The target is the small ribosomal subunit protein bS6 from Actinomycetota, shown as a sequence that may be one domain of it, and the binder is a nanobody.

Target sequence: MKRPYEVVLIIDSALDEETIKSTLDKTTDLVKAQGGLVGRVEKWGRKRFAYELKNRLEGYYAIVELDAEPEVVAELDRVLSITDEVLRHKIIRTPEPSSKQKAAAKSVSESVA

Starting binder sequence: QVQLVESGGGSVQAGGSLRLSCAASGKVLLIYAVGWFRQAPGKEREGVAALRAHTGETYYADSVKGRFTVSLDNAKNTVYLQMNSLKPEDTALYYCAAKIVILDEDEELVLERYWGQGTQVTVSA

Folding the sequences together gives this model.
């Protein structure tokens, strides 16, 4: 059963824009090739770190929304862990998206929980 | 360590406005989601407003929809709650909460939830 996830990517910002784009494309292409659905890709751009990470003071932040089976997510996690262009990643399982915003107070709780 | 600090509470007459702030300090890599909760005396804590940082998507309790606006200044790691057309029933202790991406002691990304201590809002008739 496909489930909603969001992937936080911190990509080496010293790379040129073409390489950063291809790294993002590699991520989304892997999900699609494995039968997952890719949603919104939010490119936050270069952001300074509060502290040094892998000898970098900044990174390129992106968040990728996806809907995929757990096996696809496990493979993505593995591939991102060995992708040199990706300084760090985190795959977050998100609450089921509410197209109707069931009880608004409940949605607020779910959004931060 | 990350710490959330609310400010901007106070007393106001019905129909008035207040703006709450919630500043996140410390080793913040990314604010993922933020929310405002409130608790009135003798009542259970309830969600008021939330914002998903990367999408800009907002959620509001029905009781505040159209009157309250949540926003985030990513450069300052500060969350705001603009409260307009205040009513006596809005009187409560208001808390901010945030899910924040940090590095743990093994330098792995983790998503952690933080709570502020709260700021009092009192609305008189």
């Amino acid at each position: 059963m496909k489930r909603p996830y969001e992937v936080v990517l911190i990509i080496d910002s010293a790379l040129d824009e073409e390489t950063i784009k291809s790294t993002l494309d590699k991520t989304t292409d892997l999900v699609k090739a494995q039968g997952g659905l890719v949603g919104r890709v939010e490119k936050w751009g270069r952001k300074r770190f509060a502290y040094e990470l892998k000898n970098r003071l900044e990174g390129y932040y992106a968040i990728v929304e996806l809907d995929a089976e757990p096996e696809v997510v496990a493979e993505l996690d593995r591939v991102l862990s060995i992708t040199d262009e990706v300084l760090r990643h985190k795959i977050i399982r998100t609450p089921e998206p509410s197209s109707k915003q069931k009880a608004a107070a409940k949605s607020v709780s779910e959004s931060v929980a | 360590q990350v710490q959330l600090v609310e400010s901007g509470g106070g007393s106001v007459q019905a129909g008035g406005s207040l703006r709450l702030s919630c500043a996140a300090s410390g080793k913040v890599l990314l604010i993922y989601a933020v929310g405002w909760f409130r608790q009135a005396p003798g009542k259970e804590r309830e969600g008021v407003a939330a914002l998903r940082a990367h999408t800009g998507e907002t959620y509001y309790a029905d009781s505040v929809k159209g009157r309250f606006t949540v926003s985030l200044d990513n450069a300052k790691n500060t969350v705001y709650l603009q409260m307009n057309s205040l009513k006596p029933e809005d009187t409560a202790l208001y808390y901010c909460a945030a899910k924040i991406v940090i590095l743990d002691e093994d330098e792995e990304l983790v998503l952690e939830r933080y709570w502020g201590q709260g700021t009092q809002v009192t609305v008189s008739a």

Every structure and every ranking here is computed, not measured, so any effect on binding described below is a prediction.

### Trial 1: Y32I and R52P

The starting design is the first baseline. In it, the binder's Tyr32, in CDR1, hydrogen-bonds to the target's Glu6 and lies against Glu6 and Ile92. Arg52, in CDR2, forms a salt bridge with the same Glu6. What happens when Y32I and R52P replace both?

The design ranks lower, and the baseline stands. Ile32 now rests on the target's Ile63, while Pro52 only grazes Ser111. The binder's Lys99 picks up a salt bridge with Glu6, but His54 loses its hydrogen bond there. Proline has no charge to offer an acidic residue, which may be part of the cost, though the trial cannot separate the two mutations.

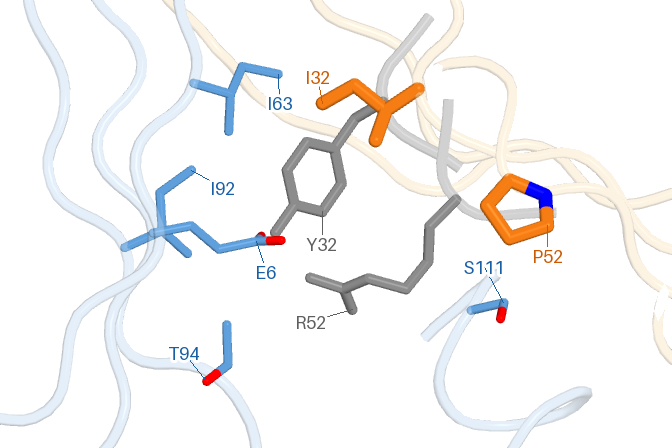
Close-up of Y32I and R52P, with the old side chains gray, the new ones orange and the target's residues, including Glu6, Ile63 and Ser111, blue. Only one of the repeated predictions is pictured each time, with dashes for its possible hydrogen bonds; only those that persist from model to model count as bonds in the text.

### Trial 2: V101L and L103F

Two CDR3 positions change together. Val101 has no lasting contact with the target. Leu103 sits against the target's Tyr51 and Leu53, and its backbone hydrogen-bonds to Tyr51. Do larger side chains, through V101L and L103F, help here?

This version ranks higher and becomes the baseline. Leu101 now reaches the target's Val8. Phe103 keeps its earlier contacts and adds Ile10 and Phe49. Nearby, a salt bridge to the target's Arg88 passes from the binder's Glu107 to Glu108. The likely reason is that bulkier nonpolar side chains suit this largely nonpolar surface, but the credit belongs to the pair.

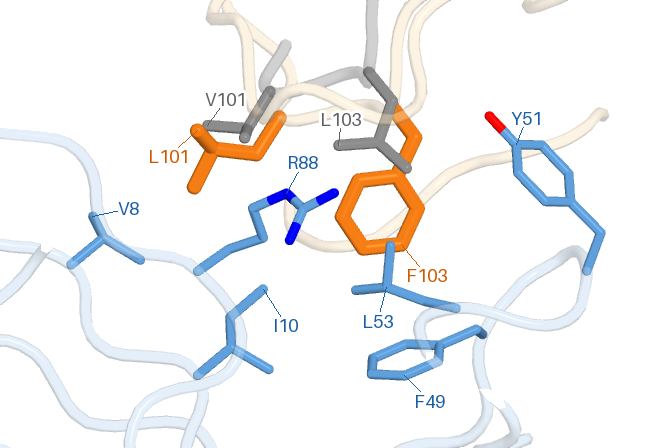
Close-up of V101L and L103F beside the target's Val8, Ile10, Phe49, Tyr51, Leu53 and Arg88.

### Trial 3: Y32V and L109M

Tyr32 still has its hydrogen bond to the target's Glu6 and its contact with Ile92. Leu109, in CDR3, lies along Val8, Ile10, Arg88, His89 and Lys90. Can Y32V give up that polar group while L109M swaps one nonpolar side chain for another?

The pair ranks higher, and both mutations are carried forward. Val32 makes only light contact with the target's Glu42, Trp44 and Ile63. Met109 keeps all five of leucine's neighbors, and its backbone now hydrogen-bonds to Lys90. The binder's Arg52 moves its salt bridge from Glu6 to Glu42, although this brings it near the like-charged Arg40. Methionine's nonpolar chain plausibly suits the same surface, but neither mutation can be credited alone.

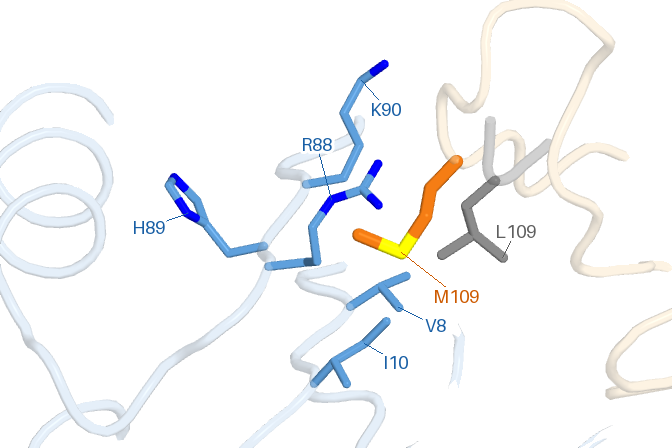
Close-up of L109M with the target's Val8, Ile10, Arg88, His89 and Lys90.

### Trial 4: I31L and R113F

Ile31, in CDR1, lightly touches the target's Trp44. Arg113, at the end of CDR3, rests on Val112. Would I31L and R113F change much?

They rank about level with the baseline, which is kept. Leu31 touches Trp44 as lightly as before, and Phe113 has no lasting contact. Elsewhere, the binder's Lys99 loses its hydrogen bond to the backbone of Ala113, while Glu108 gains a salt bridge with Lys90. These gains and losses may roughly cancel.

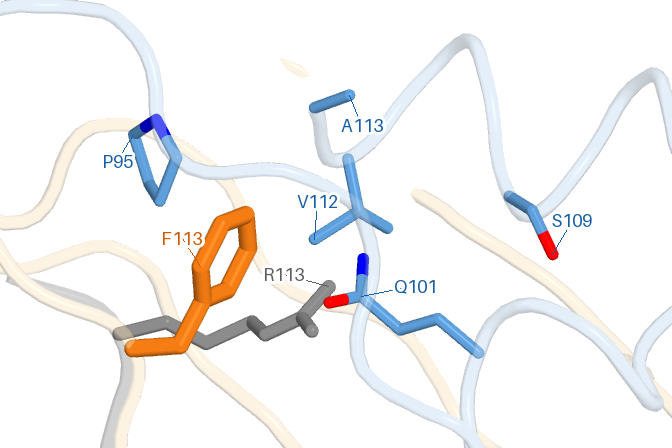
Close-up of R113F near the target's Pro95, Gln101, Ser109, Val112 and Ala113.

### Trial 5: A50Q and E108Q

Ala50, in CDR2, sits against the target's Val108. Glu108, in CDR3, comes lightly near Arg88 and Lys90. Does either place welcome glutamine, as A50Q and E108Q propose?

The design ranks lower, so the baseline is unchanged. Gln50 only skims Ser111 and Val112, and Gln108 holds no steady contact. The binder's Phe37 also leaves Val108 and Ser109, and Arg52 loses its hydrogen bond to the backbone of Ser111. A longer, polar side chain is probably a poor match for Val108, but E108Q may share the blame.

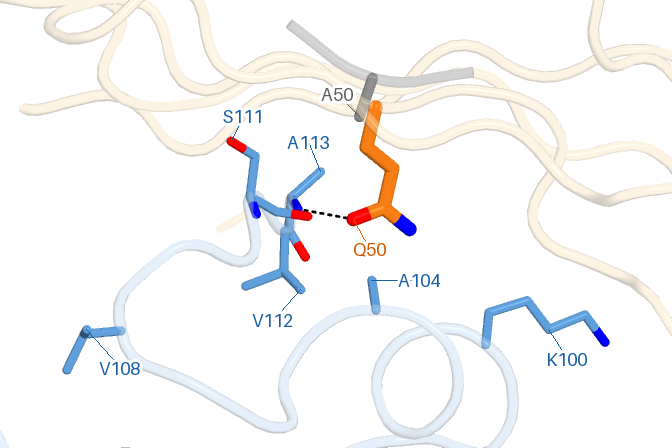
Close-up of A50Q around the target's Lys100, Ala104, Val108, Ser111, Val112 and Ala113.

### Trial 6: L30Y and E57D

Leu30, in CDR1, packs against the target's Trp44, and Glu57, in CDR2, lightly meets Arg40. Could L30Y, made with E57D, find more to hold?

It does find more, yet the design ranks lower and is set aside. Tyr30 hydrogen-bonds to the target's Glu6 and touches Val8, Trp44 and Ile63, while Asp57 keeps no steady contact. The whole pose shifts, and the binder's Arg52 loses its salt bridge with Glu42. That lost charge pairing may outweigh the local gains, though the two mutations are not separated.

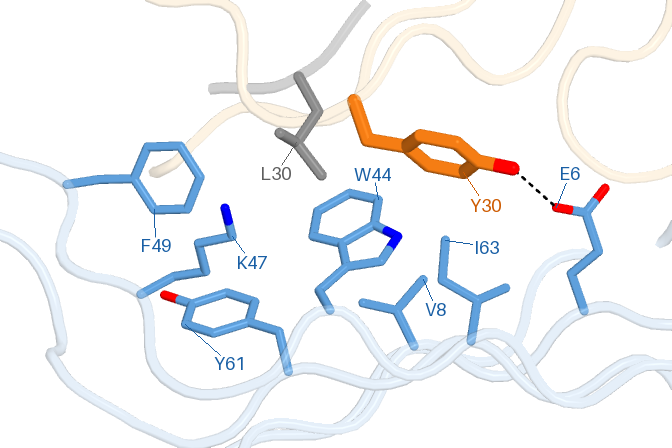
Close-up of L30Y among the target's Glu6, Val8, Trp44, Lys47, Phe49, Tyr61 and Ile63.

### Trial 7: L29V

Leu29, in CDR1, lies on the target's Phe49. What does trimming it slightly, with L29V alone, do?

The trimmed design ranks higher and becomes the baseline. Val29 touches both Phe49 and Tyr61, and the binder's Phe103 now reaches Tyr61 as well. The smaller nonpolar side chain seems to fit this aromatic patch better, and because nothing else changes, the credit is its own.

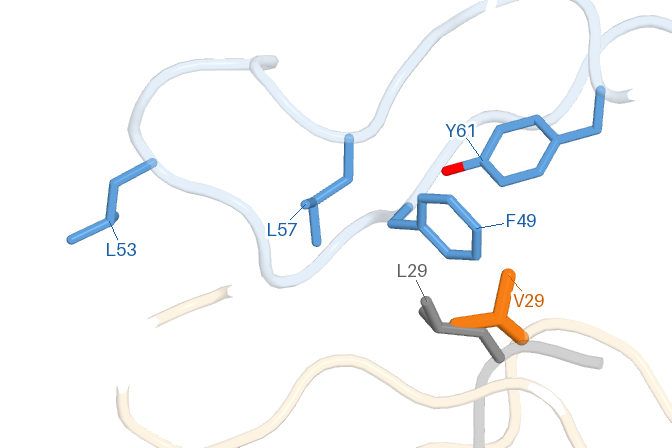
Close-up of L29V against the target's Phe49, Leu53, Leu57 and Tyr61.

### Trial 8: L101S

Leu101, in CDR3, now contacts the target's Val8 and Tyr61. How much rests on it, if L101S puts a small polar side chain there?

A great deal, it appears: the design ranks far lower, and the baseline holds. Ser101 has no lasting contact. The binder's Val29 also loses Phe49, and the backbone of Met109 loses its hydrogen bond to Lys90. Serine is probably too small and too polar to replace leucine beside these residues.

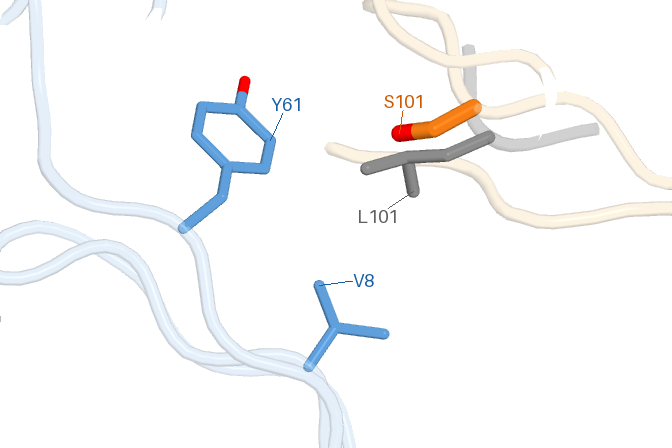
Close-up of L101S near the target's Val8 and Tyr61.

### Trial 9: V29L and K99E

Val29 touches the target's Phe49 and Tyr61. Lys99, in CDR3, forms a salt bridge with Glu6, hydrogen-bonds to the backbone of Ala113 and rests on that residue. What follows if V29L restores the leucine and K99E reverses the charge?

The result ranks far lower and is not kept. The binder takes up a different pose, in which Leu29 only brushes its old partners and Glu99 only brushes Ser107 and Val108. A negative side chain would be expected to repel Glu6, although V29L may contribute too.

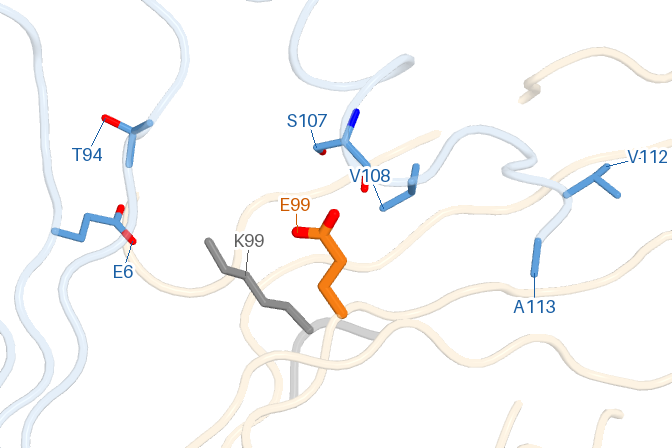
Close-up of K99E with the target's Glu6, Thr94, Ser107, Val108, Val112 and Ala113.

### Trial 10: Y59F

Tyr59, in CDR2, sits against the target's Val108 and Ser111. Does its hydroxyl matter, given that Y59F removes only that?

Hardly: the design ranks about level, and the baseline remains. Phe59 touches the same two residues. The contacts seem to come from the aromatic ring, with the hydroxyl adding little.

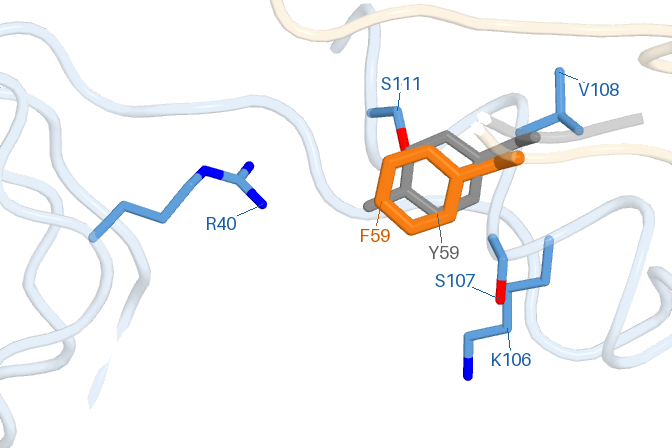
Close-up of Y59F near the target's Arg40, Lys106, Ser107, Val108 and Ser111.

### Trial 11: K27S and L111H

Lys27, in CDR1, lies on the target's Tyr51, and Leu111, in CDR3, lies on Ile92. Can K27S and L111H stand in for them?

The double mutant ranks far lower, leaving the baseline in place. Its predicted placement is too uncertain to read contacts for Ser27 or His111. A more polar residue facing Ile92 may be unfavorable, but the contacts cannot confirm this or show which mutation costs more.

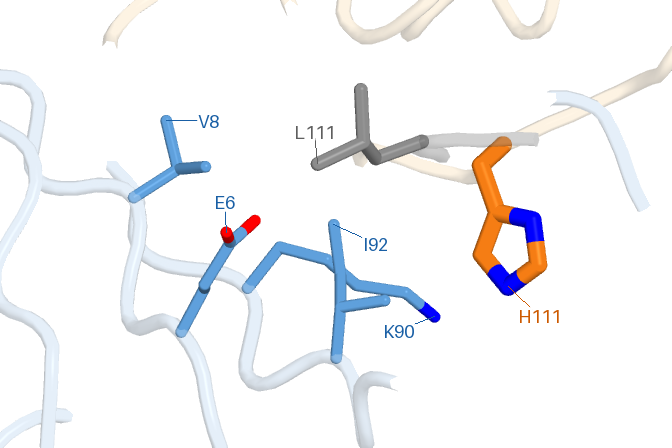
Close-up of L111H with the target's Glu6, Val8, Lys90 and Ile92.

### Trial 12: K99L

Lys99 again has its salt bridge with the target's Glu6, its hydrogen bond to the backbone of Ala113 and its contact with that residue. Could a nonpolar side chain do the job, with K99L as the only mutation?

The design ranks far lower, and the lysine stays. Leu99 packs against Ser111 and Val112, but the pose shifts and the binder's Val29 loses Phe49. Leucine cannot pair with the charge on Glu6, which probably explains much of the drop.

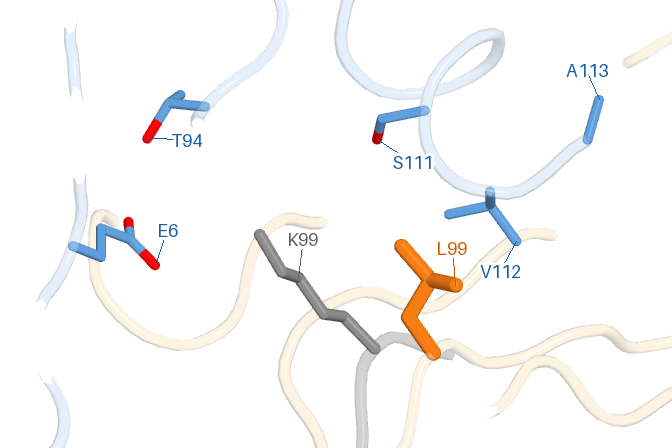
Close-up of K99L with the target's Glu6, Thr94, Ser111, Val112 and Ala113.

### Trial 13: V34F

Val34, in CDR1, has only a faint contact with the target's Val112. Does V34F turn it into something more?

It ranks about the same, so nothing is carried forward. Phe34 is still only faintly in contact, though the binder's Ala33 now meets Val112 and Glu107 meets Leu53. The position probably lies too far from the target for added size to count.

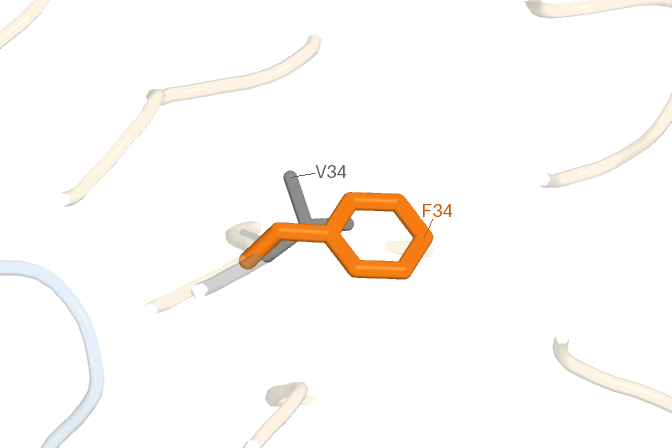
Close-up of V34F, where no target residue is close enough to be drawn.

### Trial 14: V29L and L101F

Val29 holds the target's Phe49 and Tyr61, while Leu101 holds Val8 and Tyr61. If both sites favor nonpolar side chains, will the larger ones in V29L and L101F serve?

The pair ranks far lower, and the baseline is untouched. Leu29 keeps only a backbone hydrogen bond to Tyr61. Phe101 touches Val8, Lys90 and Ile92 but leaves Tyr61, and the binder's Arg52 trades Glu42 for Glu6. Size may matter as much as polarity here, though the trial does not say at which position.

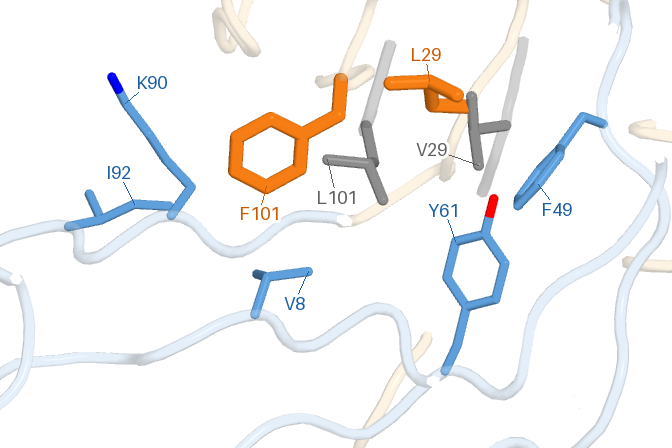
Close-up of V29L and L101F with the target's Val8, Phe49, Tyr61, Lys90 and Ile92.

### Trial 15: Y59K and R113L

Tyr59 rests on the target's Val108 and Ser111, and Arg113 on Val112. How do Y59K and R113L fare together?

They rank about level with the baseline, which is retained. Lys59 makes light contact with Ser107, Val108 and Ser111, and Leu113 does the same with Val112. The binder's Ala33 and Phe37 now lean on Val112, which may make up for the weaker contacts.

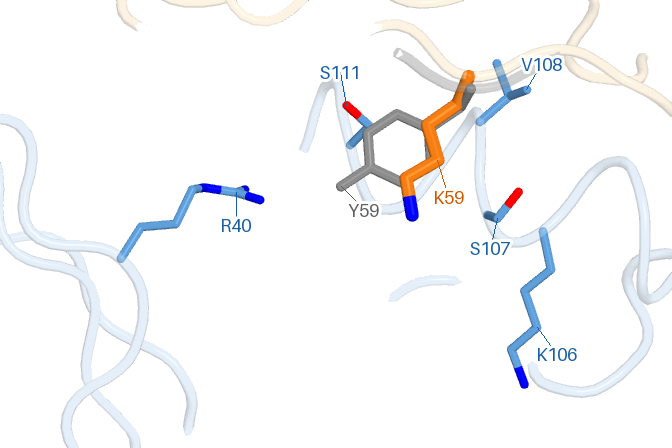
Close-up of Y59K near the target's Arg40, Lys106, Ser107, Val108 and Ser111.

### Trial 16: L30M and L101Y

Leu30 lies on the target's Trp44, and Leu101 on Val8 and Tyr61. Do L30M and L101Y gain by reaching further?

They reach more residues but rank far lower, and the baseline stays. Met30 touches Trp44, Lys47, Tyr61 and Ile63. Tyr101 hydrogen-bonds to Glu6 and meets Val8, Ile63 and Ile92, but not Tyr61. Meanwhile the binder's Lys99 loses its salt bridge with Glu6, a plausible part of the cost.

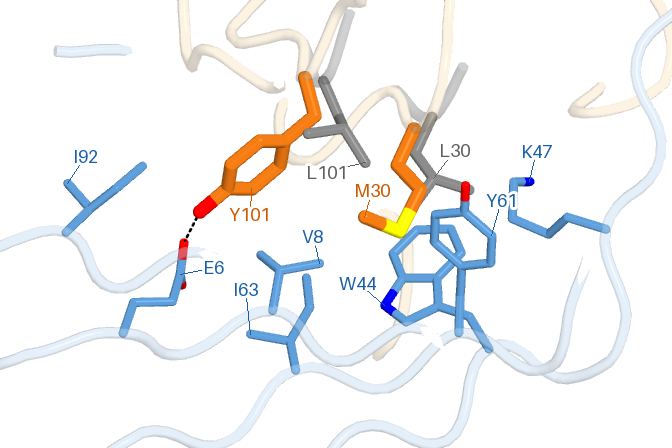
Close-up of L30M and L101Y with the target's Glu6, Val8, Trp44, Lys47, Tyr61, Ile63 and Ile92.

### Trial 17: R113I

Arg113 touches the target's Val112. Is its charge needed, or will R113I do as well?

The design ranks about the same, and the baseline is not replaced. Ile113 keeps the contact with Val112, and the binder's Ala33 and Phe37 join it there. The charge at this position seems to matter little.

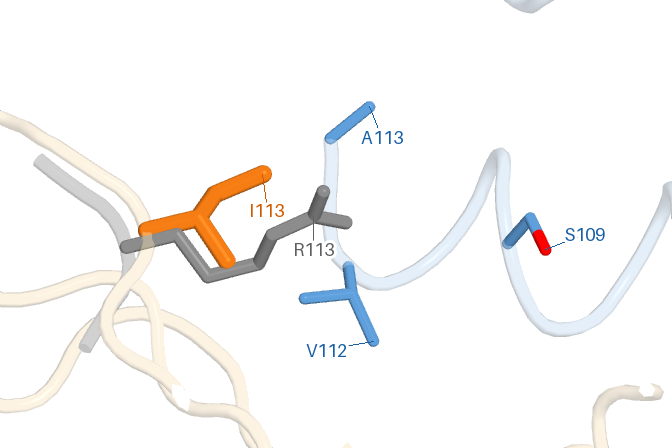
Close-up of R113I beside the target's Ser109, Val112 and Ala113.

### What this target wants from a binder

The overall best is the baseline set in trial 7, carrying L29V, Y32V, V101L, L103F and L109M. It ranks far higher than the starting design.

Final binder sequence: QVQLVESGGGSVQAGGSLRLSCAASGKVVLIVAVGWFRQAPGKEREGVAALRAHTGETYYADSVKGRFTVSLDNAKNTVYLQMNSLKPEDTALYYCAAKILIFDEDEEMVLERYWGQGTQVTVSA

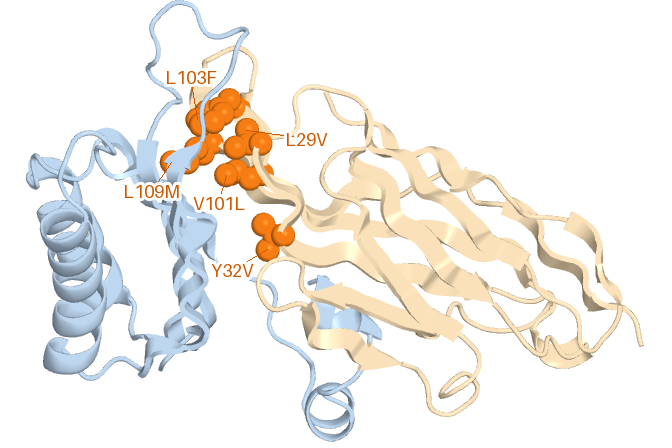
The whole final complex, with the target pale blue, the binder pale orange and the side chains that differ from the start shown as orange spheres.

The predictions favor a nonpolar core flanked by well-placed charge. At position 101, leucine against the target's Val8 and Tyr61 looks central: serine alone costs a great deal, and phenylalanine and tyrosine also fall far, though each came with another mutation. Position 29 favors valine over leucine beside Phe49 and Tyr61. Phenylalanine at 103 and methionine at 109 extend the nonpolar contact, but each arrived with a partner, so their separate worth is unknown.

Position 99 calls for a positive side chain facing Glu6, since losing the charge alone is costly. Arg52 probably helps through its acidic partners, though proline was tried there only in a pair.

Positions 59 and 113 tolerate quite different side chains, and 34 accepts a larger one, so they offer little to gain. What the predictions advise against is a small polar residue at 101, an uncharged or probably an acidic one at 99, and counting new contacts as progress when they disturb the salt bridges of Arg52 or Lys99.